Designing a minibinder against SsrA-binding protein

The target is bacterial SsrA-binding protein, which works with tmRNA to rescue stalled ribosomes.

Target sequence: MGNKPGVIVANKRIQHNFKTFERLEAGIELRGWEVKAVRSRTFAFGDSYCRFYGRELYLVQMSVGPYAFAHTTDEELKRRRKLLVHKRELIRIASLISQQGLTVVPASLSFSEGGFVKVDLAVGKFLATKGSRETSERRRVEREIRGYVR

The binder is a 63-residue miniprotein with this starting sequence: GEEEIRRKLEEYIEKYPEAFLDAYLAVPQEPPGRLLTIEEFRRVVEAVEEYERREKAAGRLPQ

Computed backbone of the complex, before any changes:
């Protein structure tokens, strides 16, 4: 799939082992130095995924920074970050999670024409492929997030 | 049982999407990564049913 102009980095850990049901673009609330870190590609997707805290969707487990002489702890690098999505999109995400047990993961980061960082979110499931360590960890996380529906 | 709750949930997501979102997000989701139980989903359905009854009684929804 061709990326829009301005894609910074695609999340390689989901490119071949994740079945996407829906994609949507979200803003992400970043501190000023975090924007600079993303622009210089000083970040890592890691085991990142999205979840609700209160009434907002957050991107968790993504590492941004450190940068540049700033004193940061591991918690600050992996702090949860609020995603900026329209309410209709939040409802859609909640319904997909509730009905189909899907997971929301970041597929890529990009810059908009206005200079804002955008996150391309993929809503879907990890594929049951043999031997994938990251798929196994995502499956464990999915069980913890979704719960026993049956 | 569960099939009935799932059908009602589907119906309410379509009919009352904001009421569904509010009801779903009102359920405590701590600790992080905790998955909601079947009983918690039942409570979501019940909350939307109460919303529907209240709005009909107030005349904001058709009977």
């Amino acid at each position: 799939m061709g990326n829009k102009p301005g894609v910074i980095v695609a999340n390689k850990r989901i490119q071949h082992n994740f079945k996407t049901f829906e994609r949507l673009e979200a803003g992400i609330e970043l501190r000023g130095w975090e924007v600079k870190a993303v622009r210089s590609r000083t970040f890592a997707f890691g085991d990142s995924y999205c979840r609700f805290y209160g009434r907002e969707l957050y991107l968790v487990q993504m590492s941004v920074g450190p940068y540049a002489f700033a004193h940061t702890t591991d918690e600050e690098l992996k702090r949860r970050r609020k995603l900026l999505v329209h309410k209709r999109e939040l409802i859609r995400i909640a319904s997909l999670i509730s009905q189909q047990g899907l997971t929301v993961v970041p597929a890529s980061l990009s810059f908009s024409e206005g200079g804002f960082v955008k996150v391309d979110l993929a809503v879907g499931k990890f594929l049951a492929t043999k031997g994938s360590r990251e798929t196994s960890e995502r499956r464990r996380v999915e069980r913890e997030i979704r719960g026993y529906v049956r | 049982g569960e099939e009935e709750i799932r059908r009602k949930l589907e119906e309410y997501i379509e009919k009352y999407p904001e009421a569904f979102l509010d009801a779903y997000l009102a359920v405590p989701q701590e600790p992080p990564g905790r998955l909601l139980t079947i009983e918690e989903f039942r409570r979501v359905v019940e909350a939307v049913e109460e919303y529907e009854r209240r709005e009909k009684a107030a005349g904001r929804l058709p009977q």

The site centres on a target helix running from Lys87 to Gln100. Beside it lie the loop residues Gly101 and Leu102, a strand bearing Tyr49, Arg51 and Phe52, and a turn holding Gly54 and Arg55. All structures and binding effects here are predicted by computer, and none is measured. Each mutant is made from, and compared with, the best design so far, called the reference.

1. What does D22E, in the binder's second helix, do? The mutant comes out about level in the prediction. Asp22 forms a salt bridge with the target's Arg55, and the longer Glu22 keeps it, although the binder's pose shifts. Either acid seems to serve, and the starting design remains the reference.

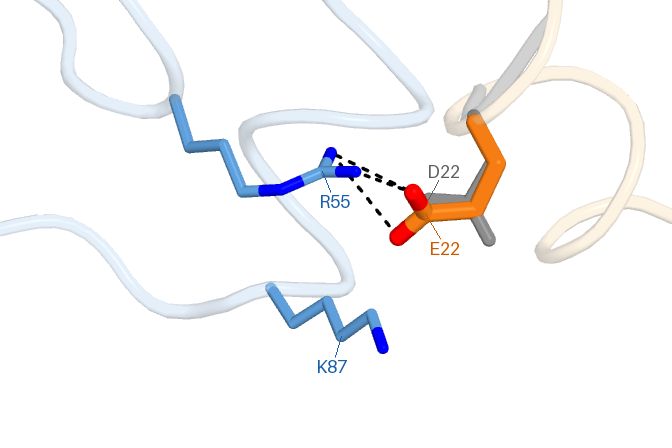
D22E near the target's Arg55 and Lys87, with the old binder laid onto the new pose, the old side chain gray, the new one orange and target residues blue. These views use one predicted model apiece and draw its polar contacts as dashes; a bond that most other predictions lack is treated as absent in the text.

2. How does F41K, in the third helix, fare? It comes out far ahead in the prediction and becomes the reference. Phe41 packs against the target's Ser98, whereas Lys41 only grazes Ser98 and Gln99. A flexible, charged side chain may suit this polar edge better than an aromatic ring, but these contacts alone do not explain so large a gain.

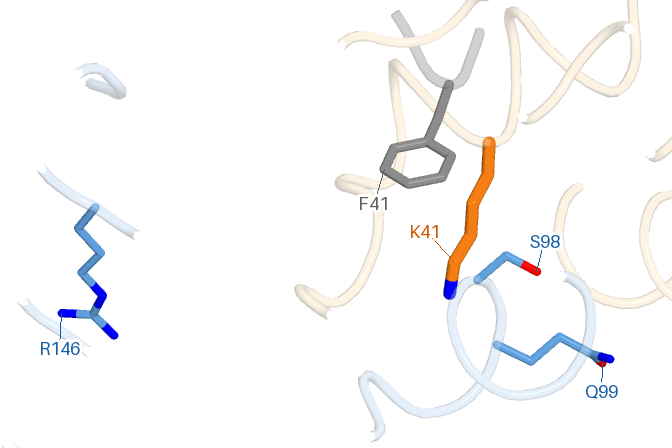
F41K with the target's Ser98, Gln99 and Arg146.

3. What happens with R43E, farther along the same helix? The prediction barely moves, and the reference stays. Neither Arg43 nor Glu43 makes lasting contact with the target, which probably explains why reversing the charge matters so little.

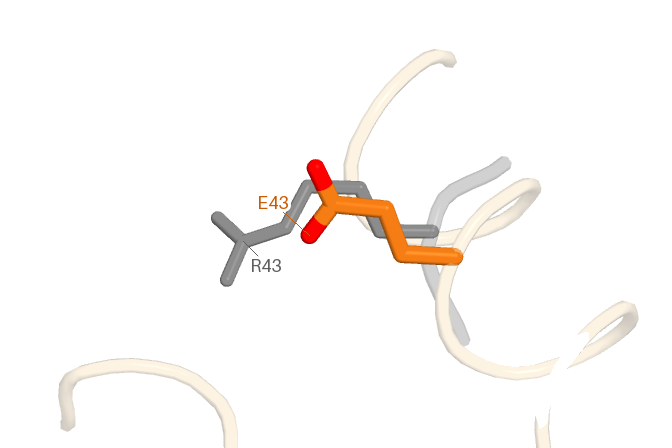
R43E, with no target residue near enough to draw.

4. What is the effect of T37S, in the loop before the third helix? Mutant and reference come out roughly even, so the mutation is not kept. Serine retains threonine's hydroxyl and drops its methyl group, and neither residue steadily touches the target.

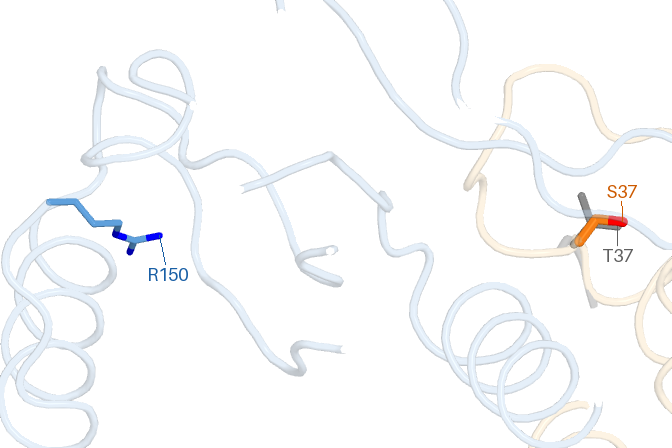
T37S with the target's Arg150.

5. Where does F20V, in the second helix, leave the design? Far behind in the prediction. Phe20 lies against Ala94 and Ser95 on the target helix, but with Val20 the binder cannot be placed with confidence. Those small target residues leave room for a broad ring, which valine is probably too short to replace.

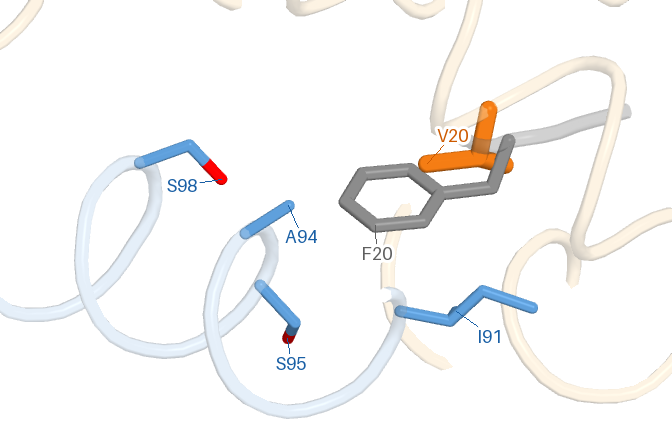
F20V with the target's Ile91, Ala94, Ser95 and Ser98.

6. How does R34S, in the long loop after the second helix, compare? This mutant comes out behind. Arg34 only brushes the target's Ile97 and Gly101, and Ser34 is just as lightly engaged with Ile97, Ile145 and Arg146. Such faint contacts offer no clear reason for the loss.

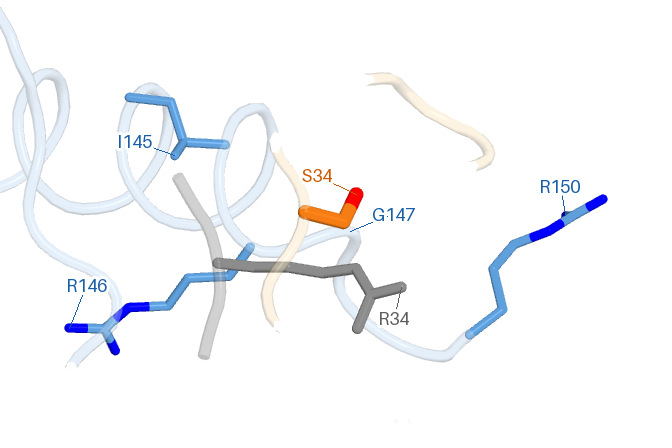
R34S with the target's Ile145, Arg146, Gly147 and Arg150.

7. What follows from I13N, in the first helix? The design falls far behind in the prediction. Ile13 packs against the target's Ser95 and Gln99, while the Asn13 mutant has no reliable modelled placement. Even beside polar residues, a hydrophobic side chain can cover useful surface. Asparagine probably does this poorly, and it is also less suited to a helix.

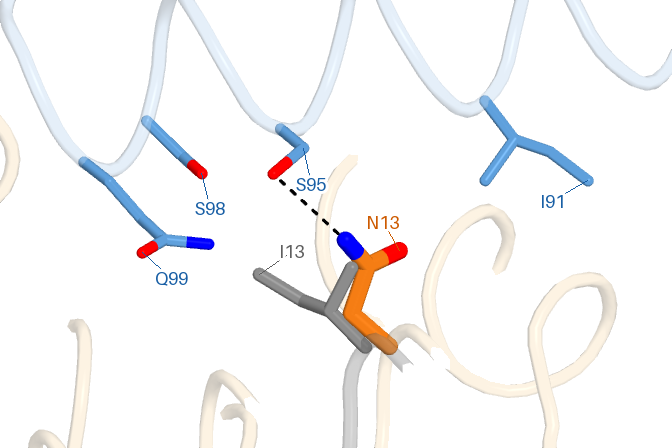
I13N with the target's Ile91, Ser95, Ser98 and Gln99.

8. What does L35Y do in the long loop? It comes out behind. In the reference, Leu35 rests on the target's Gln99, Gln100 and Gly101, while Tyr35 lies against Gly101 and Arg146. The pose shifts, binder Glu30 loses its salt bridge to target Arg51, and binder Pro32 leaves target Tyr49. The larger ring appears to unseat the loop.

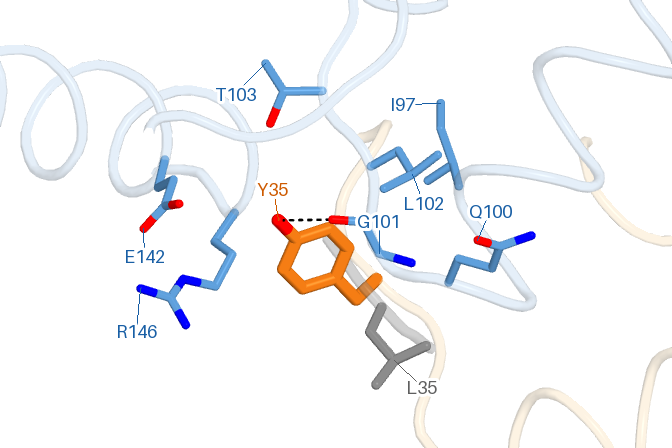
L35Y with the target's Gln100, Gly101, Leu102 and Arg146 among the surrounding residues.

9. What about L35Q at the same position? The prediction puts it far ahead, and it becomes the reference, carrying F41K along. Like leucine, Gln35 packs against the target's Gln99 and Gln100, but it also hydrogen-bonds to the backbone of Gln99. Next door, binder Leu36 gains a backbone-to-backbone hydrogen bond with target Ser98. The end of a helix exposes unpaired carbonyl groups, so an amide that reaches them plausibly anchors the loop.

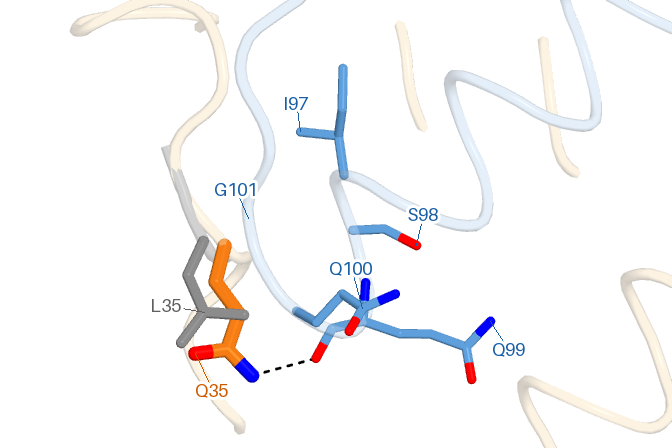
L35Q with the target's Ile97 through Gly101.

10. How does R43E fare on this reference? Again the two come out about level, and Arg43 stays. With either charge, this third-helix position still has no steady partner on the target.

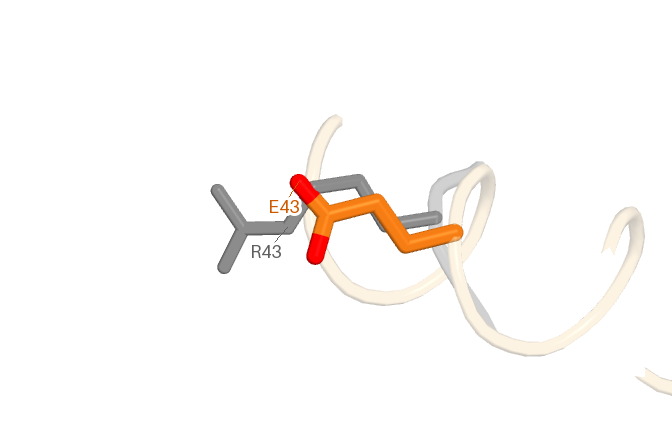
R43E on the reference containing Gln35, with no target residue in drawing range.

11. What happens when the loop takes Q35W? The mutant comes out far behind. Trp35 packs on the target's Gln100 and Gly101, but the hydrogen bond to the Gln99 backbone is gone, as is the backbone bond between binder Leu36 and target Ser98. Tryptophan has a hydrogen-bond donor, yet its rigid bulk probably keeps it from taking glutamine's place.

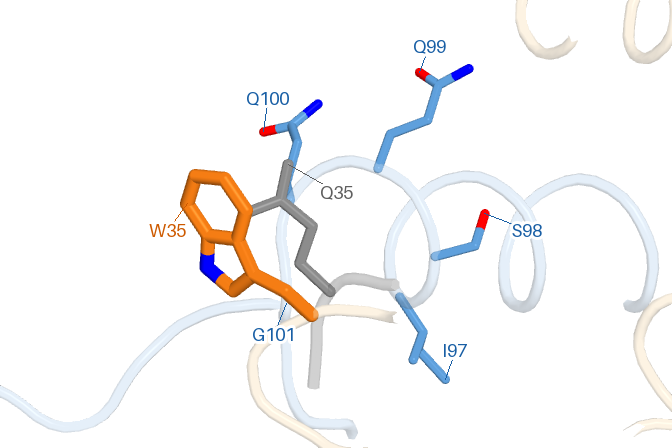
Q35W with the target's Ile97 through Gly101.

12. What is the effect of R34F, one loop position earlier? It too lands far behind in the prediction. Arg34's light touch on the target's Ile97 and Gly101 gives way to Phe34 packing on Arg138 and Glu142, and the pose shifts. Binder Gln35 picks up target Gly101, but binder Tyr24 leaves target Ser98. The binder also loses Glu30's salt bridge to Arg51 and Gly33's backbone bond to Leu102. Since serine also trails here, arginine may help hold the loop in position.

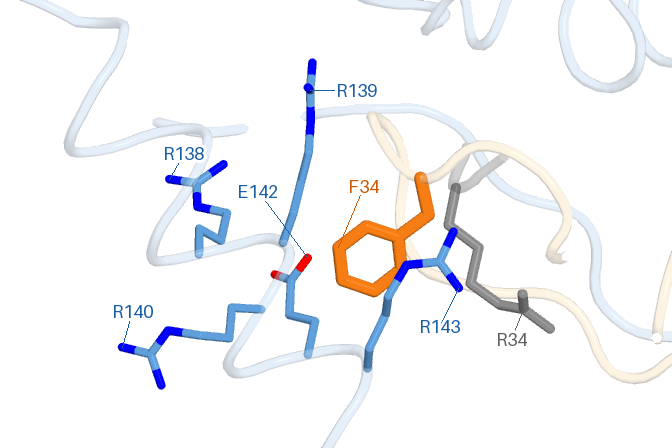
R34F near the target's Arg138, Arg139, Arg140, Glu142 and Arg143, with the old binder laid onto the new pose.

13. How does E30D, earlier in the loop, compare? It comes out essentially even, and the reference is unchanged. The shorter Asp30 keeps the salt bridge that Glu30 makes with the target's Arg51, so the pairing seems tolerant of length.

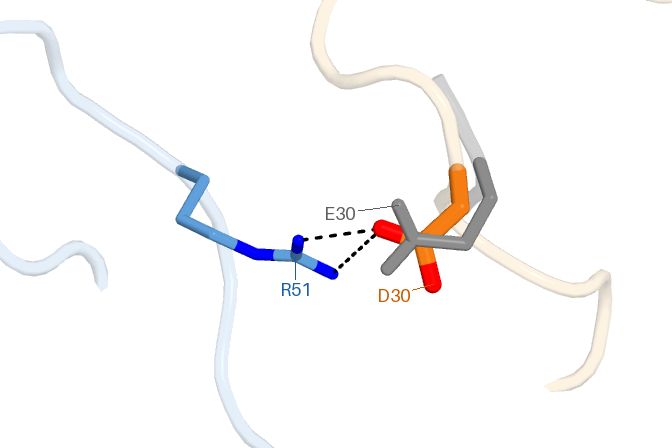
E30D with the target's Arg51.

14. What does the loop mutation L36N do? The predicted outcome is much the same, so Leu36 stays. Asn36 preserves leucine's packing and backbone hydrogen bond with the target's Ser98, and adds a side-chain hydrogen bond to it. An extra bond need not bring a gain, perhaps because the amide gives up bonds to water to form it.

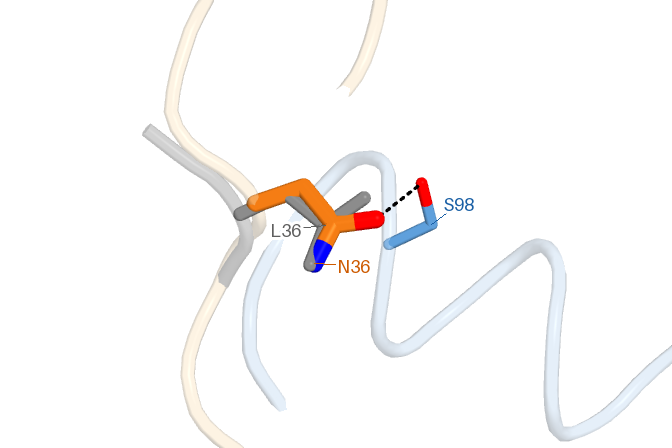
L36N with the target's Ser98.

15. And L36E at that position? This mutant comes out far behind. Glu36 packs on the target's Ser98 and hydrogen-bonds to it, but the backbone-to-backbone bond is lost. Binder Gly33 also loses its bond to target Leu102, and binder Gln35 loses both its bond and its packing with target Gln99. As leucine and asparagine are both accommodated, glutamate's charge or extra reach probably disturbs the loop's backbone pairing.

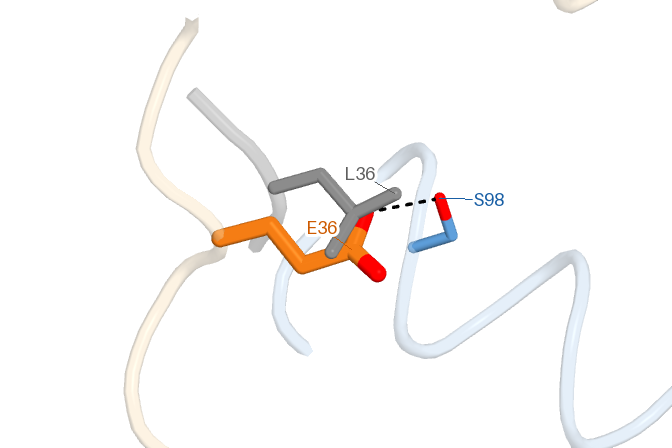
L36E with the target's Ser98.

16. Where does E30R leave the design? Behind the reference in the prediction. Glu30's salt bridge with the target's Arg51 disappears, and Arg30 merely skims Arg51 and Val149. The backbone bond from binder Gly33 to target Leu102 goes too. A positive side chain cannot pair with arginine as an acid does, and may be repelled.

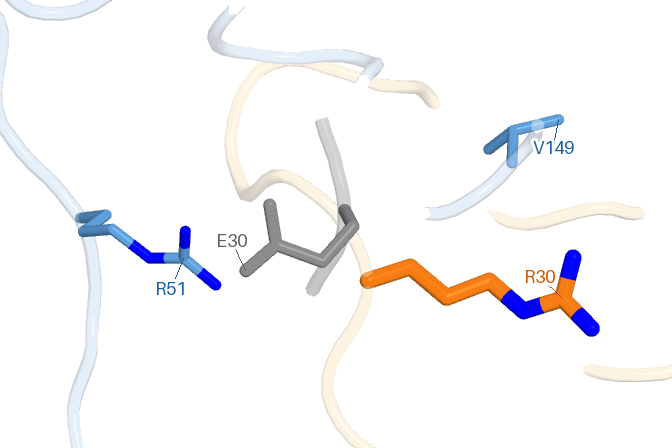
E30R with the target's Arg51 and Val149.

17. What about E30L at the same loop position? It also comes out behind. Leu30 cannot form the salt bridge to the target's Arg51 and makes only glancing contact with Glu144. Both acids perform alike while arginine and leucine trail, which suggests that negative charge is what counts here.

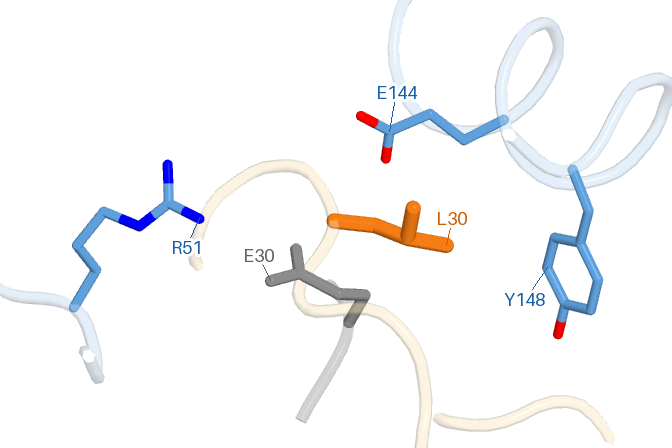
E30L with the target's Arg51, Glu144 and Tyr148.

18. How does Q35V fare in the loop? The prediction places it behind the reference. Val35 still packs against the target's Gln99 and Gln100, but has no polar group to bond with the Gln99 backbone. Keeping the packing while losing ground supports the idea that glutamine's hydrogen bond contributes to predicted binding.

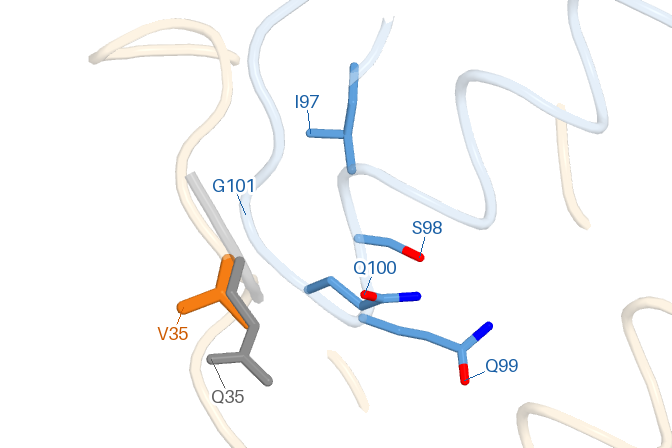
Q35V with the target's Ile97 through Gly101.

19. What does G33Q, in the middle of the loop, do? It comes out far behind. Gly33 pairs backbone to backbone with the target's Leu102, whereas Gln33 packs on Arg51 and Phe52 and hydrogen-bonds to the Phe52 backbone. Binder Pro31 gains contact with Arg51, and binder Gln35 with Gly101, but binder Glu30 loses its salt bridge to Arg51 and Pro32 its packing there. Glycine probably permits a close approach or backbone bend that glutamine cannot match.

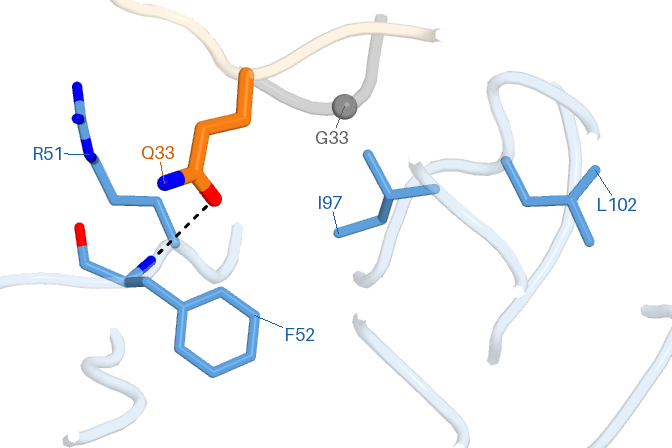
G33Q with the target's Arg51, Phe52, Ile97 and Leu102.

The best design overall carries F41K and L35Q. It comes out far ahead of the start in the prediction, and its interface is modelled with confidence.

Final sequence: GEEEIRRKLEEYIEKYPEAFLDAYLAVPQEPPGRQLTIEEKRRVVEAVEEYERREKAAGRLPQ

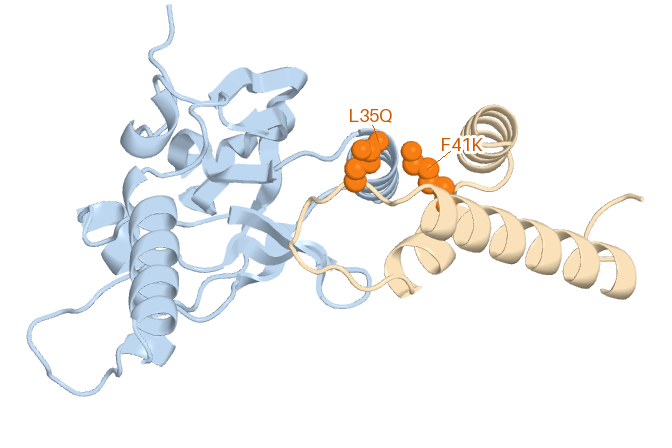
The final complex, with the target pale blue, the binder pale orange and the side chains that differ from the start as orange spheres.

What does this target want from a binder? The predictions favor hydrophobic cover along the target helix, with binder Ile13 on Ser95 and Gln99, and a large ring, Phe20, on Ala94 and Ser95. A polar residue at 13 or a small one at 20 is best avoided. Binder Pro17, Leu21, Tyr24 and Leu25 extend this surface over the target's Ile91 and Phe52, though no mutant tests them. Acids at binder positions 22 and 30 pair with the target's Arg55 and Arg51, and either aspartate or glutamate serves.

In the binder's loop, the predictions favor side chains that preserve backbone hydrogen bonds: glycine at 33 opposite target Leu102, glutamine at 35 reaching the Gln99 backbone, and leucine or asparagine at 36 beside Ser98. They also prefer arginine at 34 and lysine over phenylalanine at 41, for less clear reasons, while the changes tried at 37 and 43 matter little. They disfavor losing the acid at 30, aromatic rings at 34 or 35, and glutamate at 36. Across these models, a new contact is rarely worth having if it costs the loop its existing hydrogen bonds or salt bridge.